Interviewer: The target is a phasin domain-containing protein from Dechloromonas.

Target sequence: MIKKAGPFLPSAQSAMEYAQQMMECTAQLLQSQLDIAEKVYTSTTSGYREIIKSGEPAAIMNKLPKIVENTIRVTSEGATGYLTNGLNYQNTVIDLMKNKVPEMNRQFIKGMMESTQISSAS

Starting minibinder: NLLGSALEYVKKGTQAVPDSFKKGLSKDEIIDAVEDVIPKSFKKTAREILETGKKEYNFIKNTFGMSKDNPSAKLHQKVLDKIEAKAN

Co-folded model of the target and the binder:
Amino acid sequence: MIKKAGPFLPSAQSAMEYAQQMMECTAQLLQSQLDIAEKVYTSTTSGYREIIKSGEPAAIMNKLPKIVENTIRVTSEGATGYLTNGLNYQNTVIDLMKNKVPEMNRQFIKGMMESTQISSAS
Amino acid sequence: NLLGSALEYVKKGTQAVPDSFKKGLSKDEIIDAVEDVIPKSFKKTAREILETGKKEYNFIKNTFGMSKDNPSAKLHQKVLDKIEAKAN
């Protein structure tokens, strides 16, 4: 949906502002991916250390599914934050497309008018 | 895929425990084996995240003619530097 706006001027500044938002959003996505991986690593390592030190081989083998369950839980909780950042990035790209399309249409119409005798006093 | 990478970490660690018992390793040796495998897997994932991030950085910078000195580009580069530190 193209939003109605006042005087509208196509500019490199508007595109740069969206590029800056894209750069910041992708940085947040990278940070989220690293944070999730790090949390999985630390929780899994701690879980193994605790289980191995606490029991005999048979007891240890019975506790391994708990580590799998915890890893899935930590990953799922992190994925919620990642999805939120991904949606913010998508919204930034969508807003860029919405602003670009009206601008391109106006430039096309302006060019057509300039190619006629009425508009081409130049 | 982040979930796939996370499950790979757990799979490798979970396999290392039974394999270590079959080899007759002590509890301390089993812990060492698990702690060796999982950090290597994390660094591999961090390297993959880094390489993806470098491609995204360059794509945005080049497509929009953004200077590396732009504050948003510097922010992104700072995150890439953090990831690189974790990957090494």
């Amino acid at each position: 949906m193209i939003k109605k706006a006042g005087p509208f001027l196509p500019s490199a500044q508007s595109a740069m502002e969206y590029a800056q938002q894209m750069m910041e959003c992708t940085a947040q996505l990278l940070q989220s991916q690293l944070d999730i991986a790090e949390k999985v690593y630390t929780s899994t390592t701690s879980g193994y250390r605790e289980i191995i030190k606490s029991g005999e081989p048979a007891a240890i083998m019975n506790k391994l599914p708990k580590i799998v369950e915890n890893t899935i839980r930590v990953t799922s909780e992190g994925a919620t934050g990642y999805l939120t950042n991904g949606l913010n990035y998508q919204n930034t790209v969508i807003d860029l497309m919405k602003n670009k399309v009206p601008e391109m249409n106006r430039q096309f119409i302006k060019g057509m008018m300039e190619s006629t005798q009425i508009s081409s006093a130049s | 895929n982040l979930l796939g990478s996370a499950l790979e970490y757990v799979k490798k660690g979970t396999q290392a425990v039974p394999d270590s018992f079959k080899k007759g390793l002590s509890k301390d040796e089993i812990i060492d084996a698990v702690e060796d495998v999982i950090p290597k897997s994390f660094k591999k994932t961090a390297r993959e995240i880094l390489e993806t991030g470098k491609k995204e950085y360059n794509f945005i910078k080049n497509t929009f003619g953004m200077s590396k000195d732009n504050p948003s580009a510097k922010l992104h580069q700072k995150v890439l530097d953090k990831i690189e530190a974790k990957a090494n």

All structures and binding changes here are a computer model's predictions, not experimental observations.

The first design makes Gly53Ala in the binder's second helix, where glycine only grazes the target's Leu30. What happens?

Designer: It is predicted to bind more weakly, so the starting sequence remains the working design. Alanine does rest against Leu30, and it usually favors a helix. But the chains may come so close here that even a methyl group crowds them.

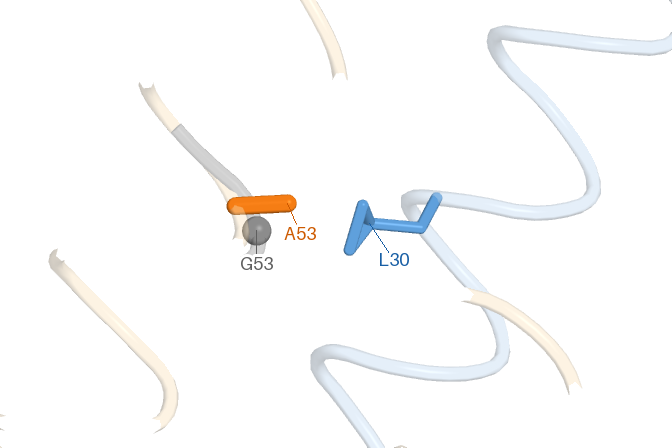
Gly53Ala beside the target's Leu30, with the old residue gray, the new one orange and target residues blue. Throughout, dashed lines are the polar contacts of just the one model drawn; the text goes by what most predictions agree on, which may be fewer bonds.

Interviewer: In the first helix, the binder's Leu7 lies against the target's Ile72. What about Leu7Phe?

Designer: Predicted binding is essentially unchanged, and leucine stays. The ring only brushes Ile72, so its extra bulk seems to find no additional surface to cover.

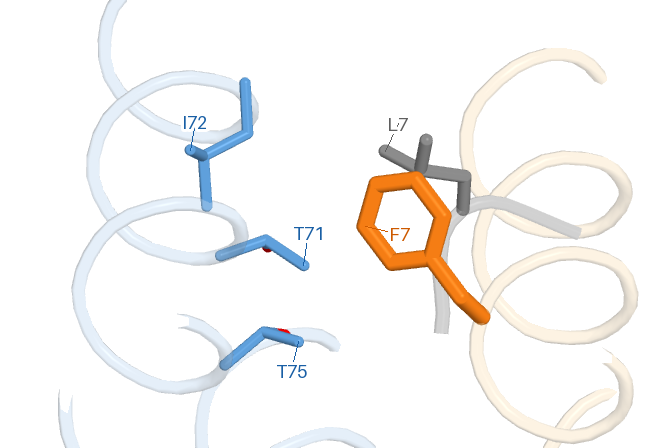
Leu7Phe with the target's Thr71, Ile72 and Thr75.

Interviewer: Next, Gly53Leu with Tyr57Leu, both in the second helix. The glycine skims the target's Leu30, and the tyrosine covers its Met23.

Designer: That brings a large predicted loss, and both are dropped. Leu53 meets the target's Ala27 and Leu30, and the binder's Ile49 also reaches Leu30, but Leu57 has no stable contact. The binder's Ile60 and Phe64 lose the target's Met22, and its Asn70 loses a hydrogen bond to Gln20. A bulky residue at 53 may wedge the helices apart, which fits the alanine result, though losing the tyrosine could also contribute.

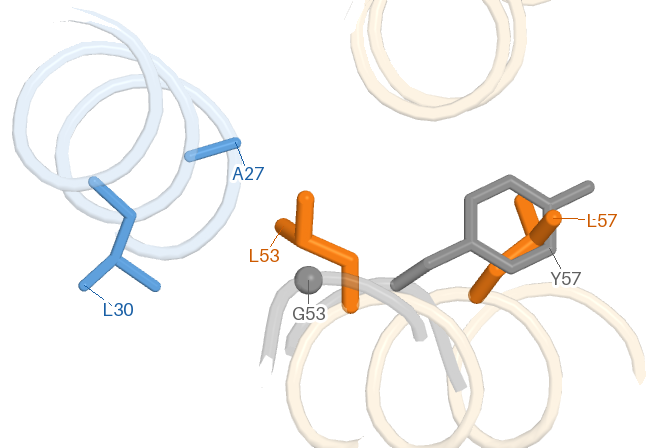
Gly53Leu and Tyr57Leu near the target's Ala27 and Leu30, with the old binder overlaid on the new pose.

Interviewer: What about Ile38Arg with His76Glu? Ile38, in the second helix, touches the target's Tyr41 and Tyr48. His76, in the third, sits against its Met23, Thr26, Ala27 and Leu30, hydrogen bonding to Thr26.

Designer: Predicted binding is far weaker, and neither is kept. The binder's placement becomes too uncertain to describe new contacts. Both substitutions put a charge against largely nonpolar surface, where shedding water is probably costly, but their effects cannot be separated.

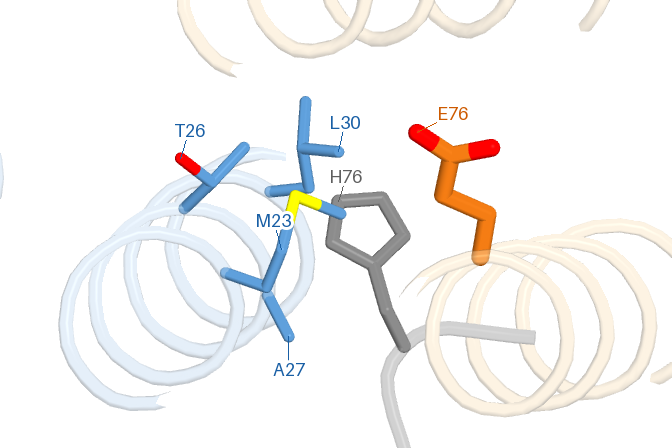
His76Glu with the target's Met23, Thr26, Ala27 and Leu30.

Interviewer: Phe21, in the binder's first helix, nestles against the target's Pro57, Ile60 and Met61. How does Phe21Met fare?

Designer: It is expected to leave affinity about the same, so phenylalanine remains. Methionine keeps Pro57 and Met61 while giving up Ile60. A flexible hydrophobic chain apparently covers enough of this patch.

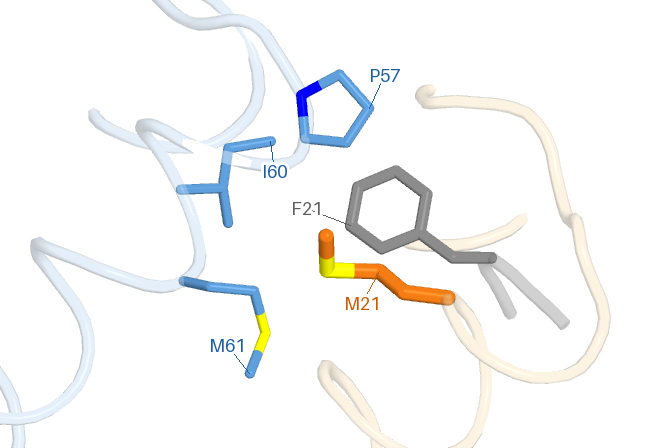
Phe21Met with the target's Pro57, Ile60 and Met61.

Interviewer: And Pro39Glu? That proline sits in the second helix, touching the target's Tyr41.

Designer: Predicted binding is improved, and this becomes the working design. Glutamate touches the same Tyr41, so the contacts don't explain the gain. Proline cannot donate a backbone hydrogen bond, and replacing it may let the helix settle better against the target.

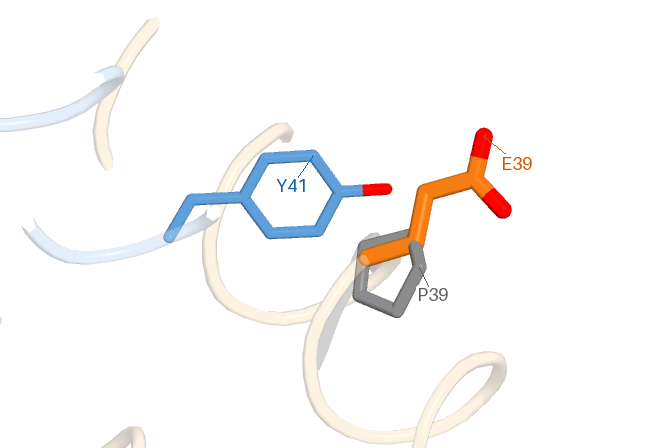
Pro39Glu beside the target's Tyr41.

Interviewer: Now Ile49Leu with His76Phe. Ile49, in the second helix, contacts the target's Gln33. His76 lies among its Met23, Thr26, Ala27 and Leu30, hydrogen bonding to Thr26 and the Met23 backbone.

Designer: There is no clear predicted change, and neither carries forward. Leu49 adds the target's Leu30 and Leu34, while the binder's Phe21 loses Met61. Phe76 keeps the histidine's neighbors without its hydrogen bonds, suggesting that a ring filling this space may matter more than those bonds.

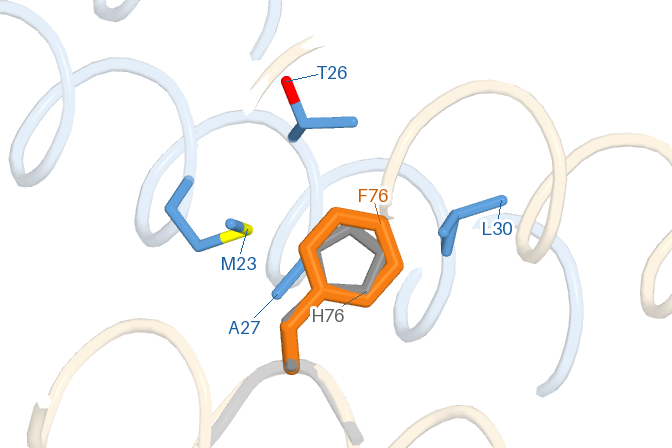
His76Phe among the target's Met23, Thr26, Ala27 and Leu30.

Interviewer: What does Ile49Leu do alone, starting from that same contact with the target's Gln33?

Designer: Predicted affinity holds level, and isoleucine stays. Leucine touches Gln33 and Leu34, so either branched shape seems to fit. This also makes it unlikely that leucine was masking a large penalty from His76Phe.

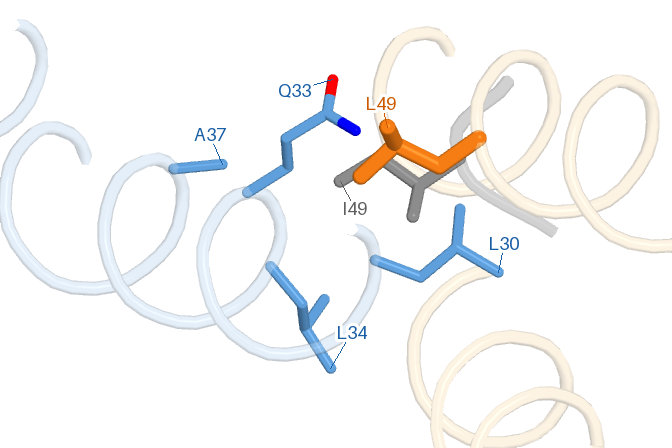
Ile49Leu with the target's Leu30, Gln33, Leu34 and Ala37.

Interviewer: Near the end of the third helix, Lys86 leans on the target's Leu34 and forms a salt bridge with its Glu38. What about Lys86Arg?

Designer: The two are predicted to bind about equally, so lysine is retained. Arginine reproduces both interactions, presumably because it too offers a long aliphatic stem and a positive tip.

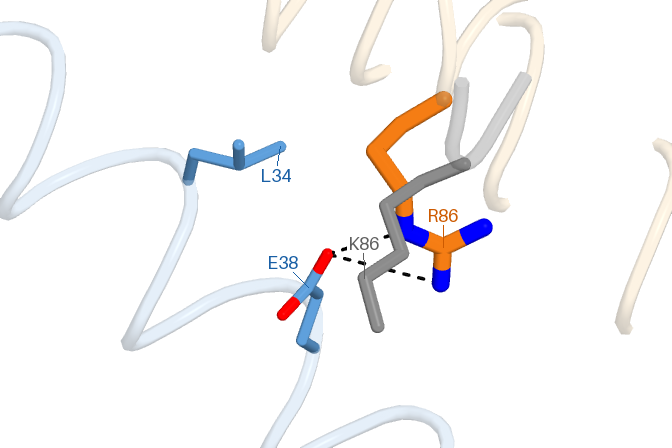
Lys86Arg with the target's Leu34 and Glu38.

Interviewer: Tyr9His and Thr14Ala come together in the first helix. Tyr9 touches the target's Val40 and Tyr41, and Thr14 hydrogen bonds to its Tyr48 through both side chain and backbone.

Designer: Predicted binding barely moves, and the pair is set aside. His9 retains only Val40. Ala14 keeps the backbone bond and touches the target's Leu64. Nearby, the binder's Val10 trades the target's Val68 for Ile67, Val17 loses Leu64, and Phe21 loses Met61. The threonine hydroxyl looks dispensable, although the substitutions could offset each other.

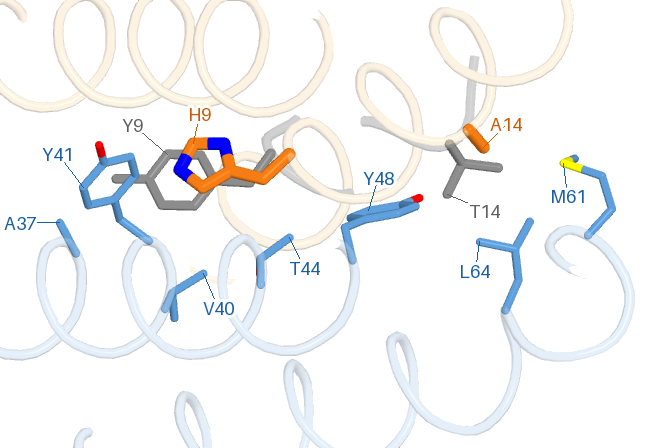
Tyr9His and Thr14Ala with target residues including Val40, Tyr41, Tyr48 and Leu64.

Interviewer: How about Phe21Leu with Ile38Met? Phe21 meets the target's Pro57, Ile60 and Met61, and Ile38 now rests on its Tyr41, Thr45 and Tyr48.

Designer: That gives neither a predicted gain nor a loss, so the working design stands. Leu21 lets go of Ile60. Met38 stays with both tyrosines and exchanges Thr45 for Thr44. Both replacements remain hydrophobic, which probably explains the tolerance.

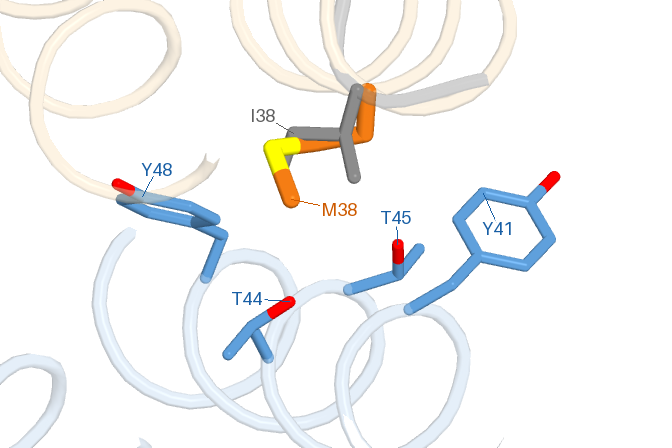
Ile38Met with the target's Tyr41, Thr44, Thr45 and Tyr48.

Interviewer: Next are Val17Thr and Lys61Arg. Val17, in the first helix, contacts the target's Tyr48 and Leu64. Lys61, in the second, only just reaches its Met23.

Designer: Affinity is expected to stay similar, and neither is adopted. Thr17 touches the target's Met61 instead, and Arg61 remains marginal. Threonine is shaped much like valine and arginine preserves the charge, so both may be easy to accommodate.

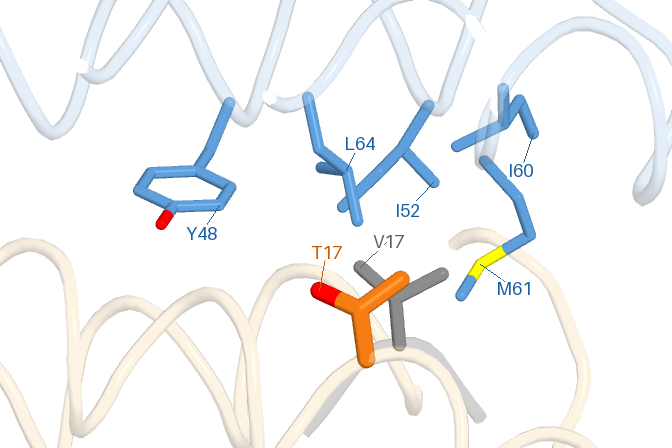
Val17Thr with target residues including Tyr48, Met61 and Leu64.

Interviewer: In the third helix, Val79 sits against the target's Leu30 and Gln31, while Leu80 has only slight contact with Leu30. What do Val79Tyr and Leu80Trp do?

Designer: Predicted binding is comparable, so the smaller residues stay. Tyr79 contacts Ala27 and Gln31 and hydrogen bonds to Gln31, but the binder's Lys82 loses its own bond to that glutamine. Trp80 still hardly reaches Leu30. The larger rings appear to exchange interactions rather than add them.

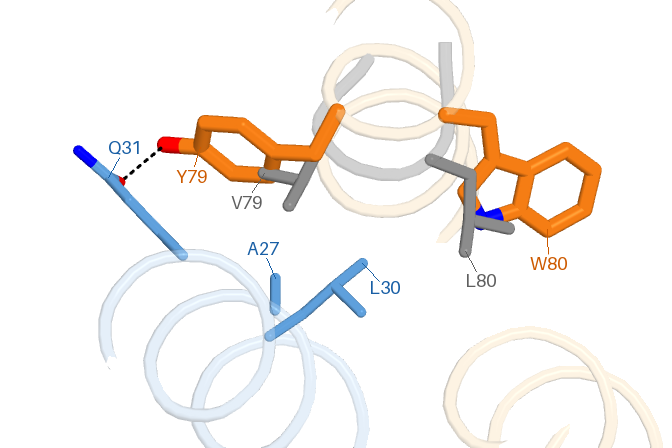
Val79Tyr and Leu80Trp with the target's Ala27, Leu30 and Gln31.

Interviewer: What about Lys61Ala, at that lysine with a glancing contact to the target's Met23?

Designer: It makes no real difference to predicted affinity and is not kept. Alanine is just as peripheral, though Met66, in a binder loop, gains contact with Met23. Neither length nor charge seems important at 61.

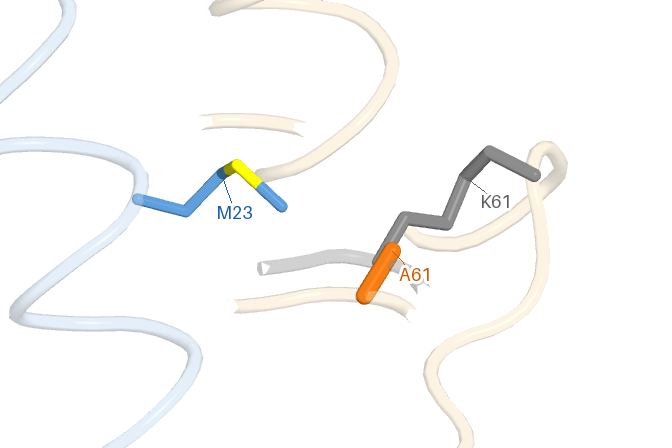
Lys61Ala near the target's Met23.

Interviewer: Then Glu35Asp with Lys86Arg. Glu35, in the second helix, touches the target's Thr45 and pairs with its Arg49. Lys86 contacts the target's Leu34 and pairs with its Glu38.

Designer: The design is predicted to bind about as tightly, and both are left out. The salt bridges survive, as does the Leu34 contact. The shorter aspartate loses Thr45, and the binder's Val17 slips from the target's Tyr48, apparently at little cost.

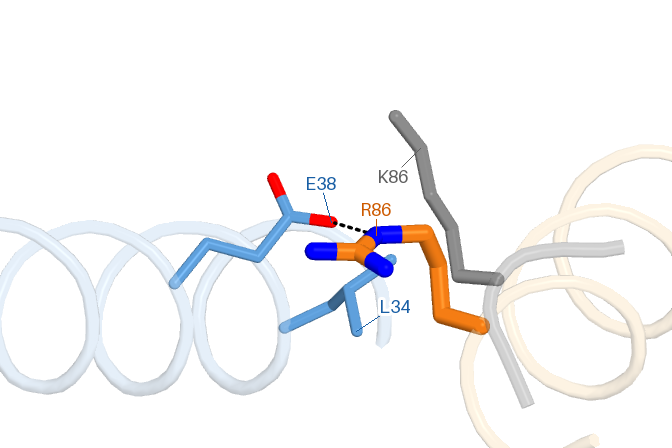
Lys86Arg beside the target's Leu34 and Glu38.

Interviewer: What about Tyr9Phe with Lys55Ala? Tyr9 lies against the target's Val40 and Tyr41, while Lys55, in the second helix, has no lasting contact with the target.

Designer: Together they are expected to enhance affinity, and both join Glu39 in the working design. Phe9 keeps the same neighbors, Ala55 stays off the target, and the binder's Leu2 gains the target's Ala37. Losing the hydroxyl may suit a nonpolar patch, and alanine may steady the helix, but neither can be credited alone.

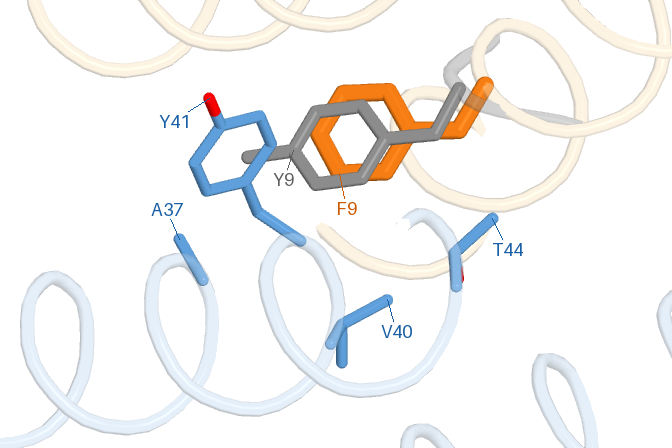
Tyr9Phe with the target's Ala37, Val40, Tyr41 and Thr44.

Interviewer: Now Glu35Leu and Glu56Asp, both in the second helix. Glu35 has its Thr45 contact and Arg49 salt bridge on the target, and Glu56 touches the target's Thr26.

Designer: Predicted binding is about unchanged, so both glutamates remain. Leu35 keeps Thr45 without the salt bridge, and Asp56 keeps Thr26. Elsewhere contacts shuffle: the target's Ile52, for example, gains the binder's Val34 and loses its Lys27. The salt bridge may be worth little, or those shifts may compensate.

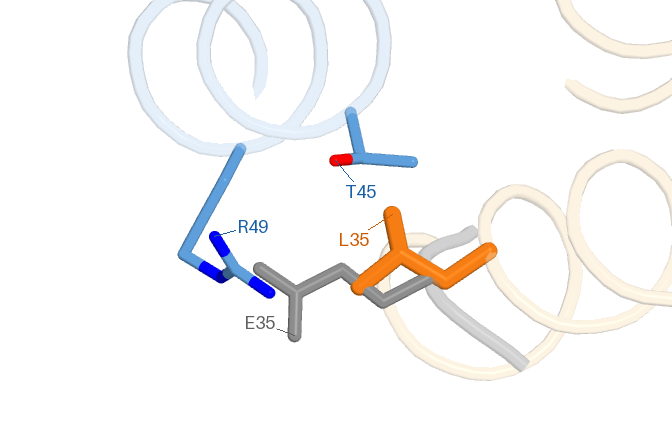
Glu35Leu with the target's Thr45 and Arg49.

Interviewer: Thr14 hydrogen bonds to the target's Tyr48 through side chain and backbone. How does Thr14Asp compare?

Designer: Its predicted affinity is much the same, and threonine stays. Aspartate preserves both bonds and touches the target's Leu64. Since the design containing alanine also held level, the backbone bond common to these residues may be what counts.

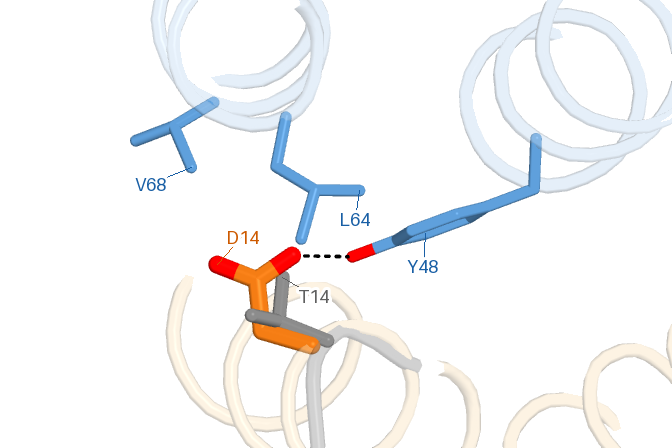
Thr14Asp with the target's Tyr48, Leu64 and Val68.

Interviewer: And Phe21Leu on its own, replacing the ring against the target's Pro57, Ile60 and Met61?

Designer: No appreciable change in binding is predicted, so phenylalanine is kept. Leucine holds Pro57 and Met61, and the binder's Lys27 gains a hydrogen bond to the backbone of the target's Lys53. As with methionine, reaching Ile60 seems optional.

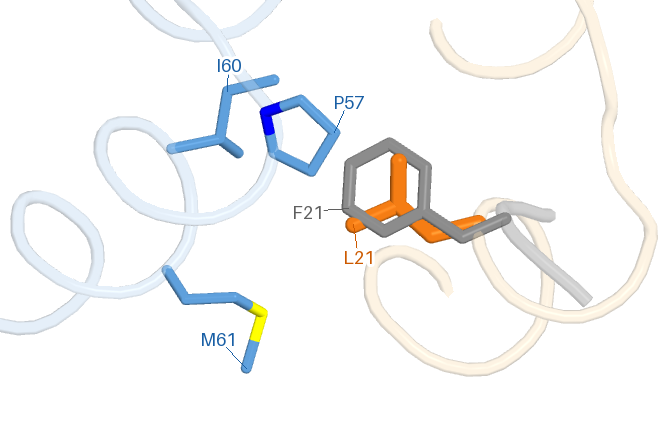
Phe21Leu with the target's Pro57, Ile60 and Met61.

Interviewer: Which design comes out best overall?

Designer: The one carrying Tyr9Phe, Pro39Glu and Lys55Ala. It is predicted to bind more tightly than the starting design, and its interface is modelled with confidence.

Final sequence: NLLGSALEFVKKGTQAVPDSFKKGLSKDEIIDAVEDVIEKSFKKTAREILETGKAEYNFIKNTFGMSKDNPSAKLHQKVLDKIEAKAN

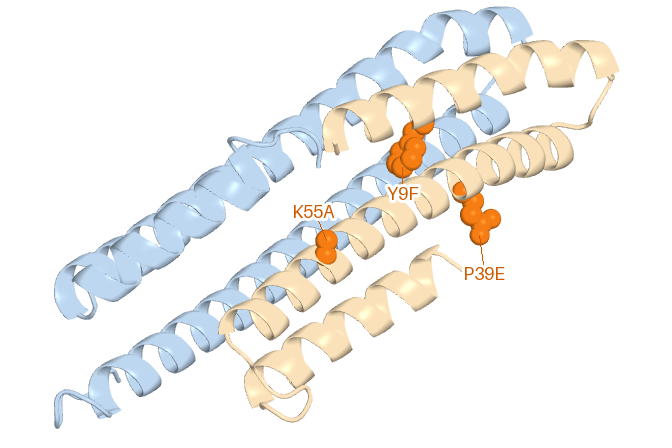
The final complex, with the target pale blue, the binder pale orange, and the side chains of Tyr9Phe, Pro39Glu and Lys55Ala as orange spheres.

Interviewer: What does this target want from a binder?

Designer: The predictions favor broad, mostly hydrophobic coverage of its helices. The binder's Phe9, Ile38 and Phe42 surround the target's Tyr41, while Val10, Thr14, Val17 and Val34 gather around its Tyr48. The binder's Tyr57, Ile60, Phe64 and His76 cover the target's stretch from Ala15 to Ala27. Several of these positions are never varied, so their importance is inferred from contacts.

On the binder, the predictions favor glycine at 53, glutamate over proline at 39, and phenylalanine at 9 together with alanine at 55. Hydrophobic side chains of several shapes fit at 21, 38 and 49, and either histidine or phenylalanine at 76. Lysine or arginine at 86 pairs with the target's Glu38.

They argue against enlarging 53, particularly while also removing Tyr57, and against charging 38 and 76 together. Larger rings at 7, 79 and 80 bring no predicted gain, and an extra contact alone is no sign of tighter predicted binding.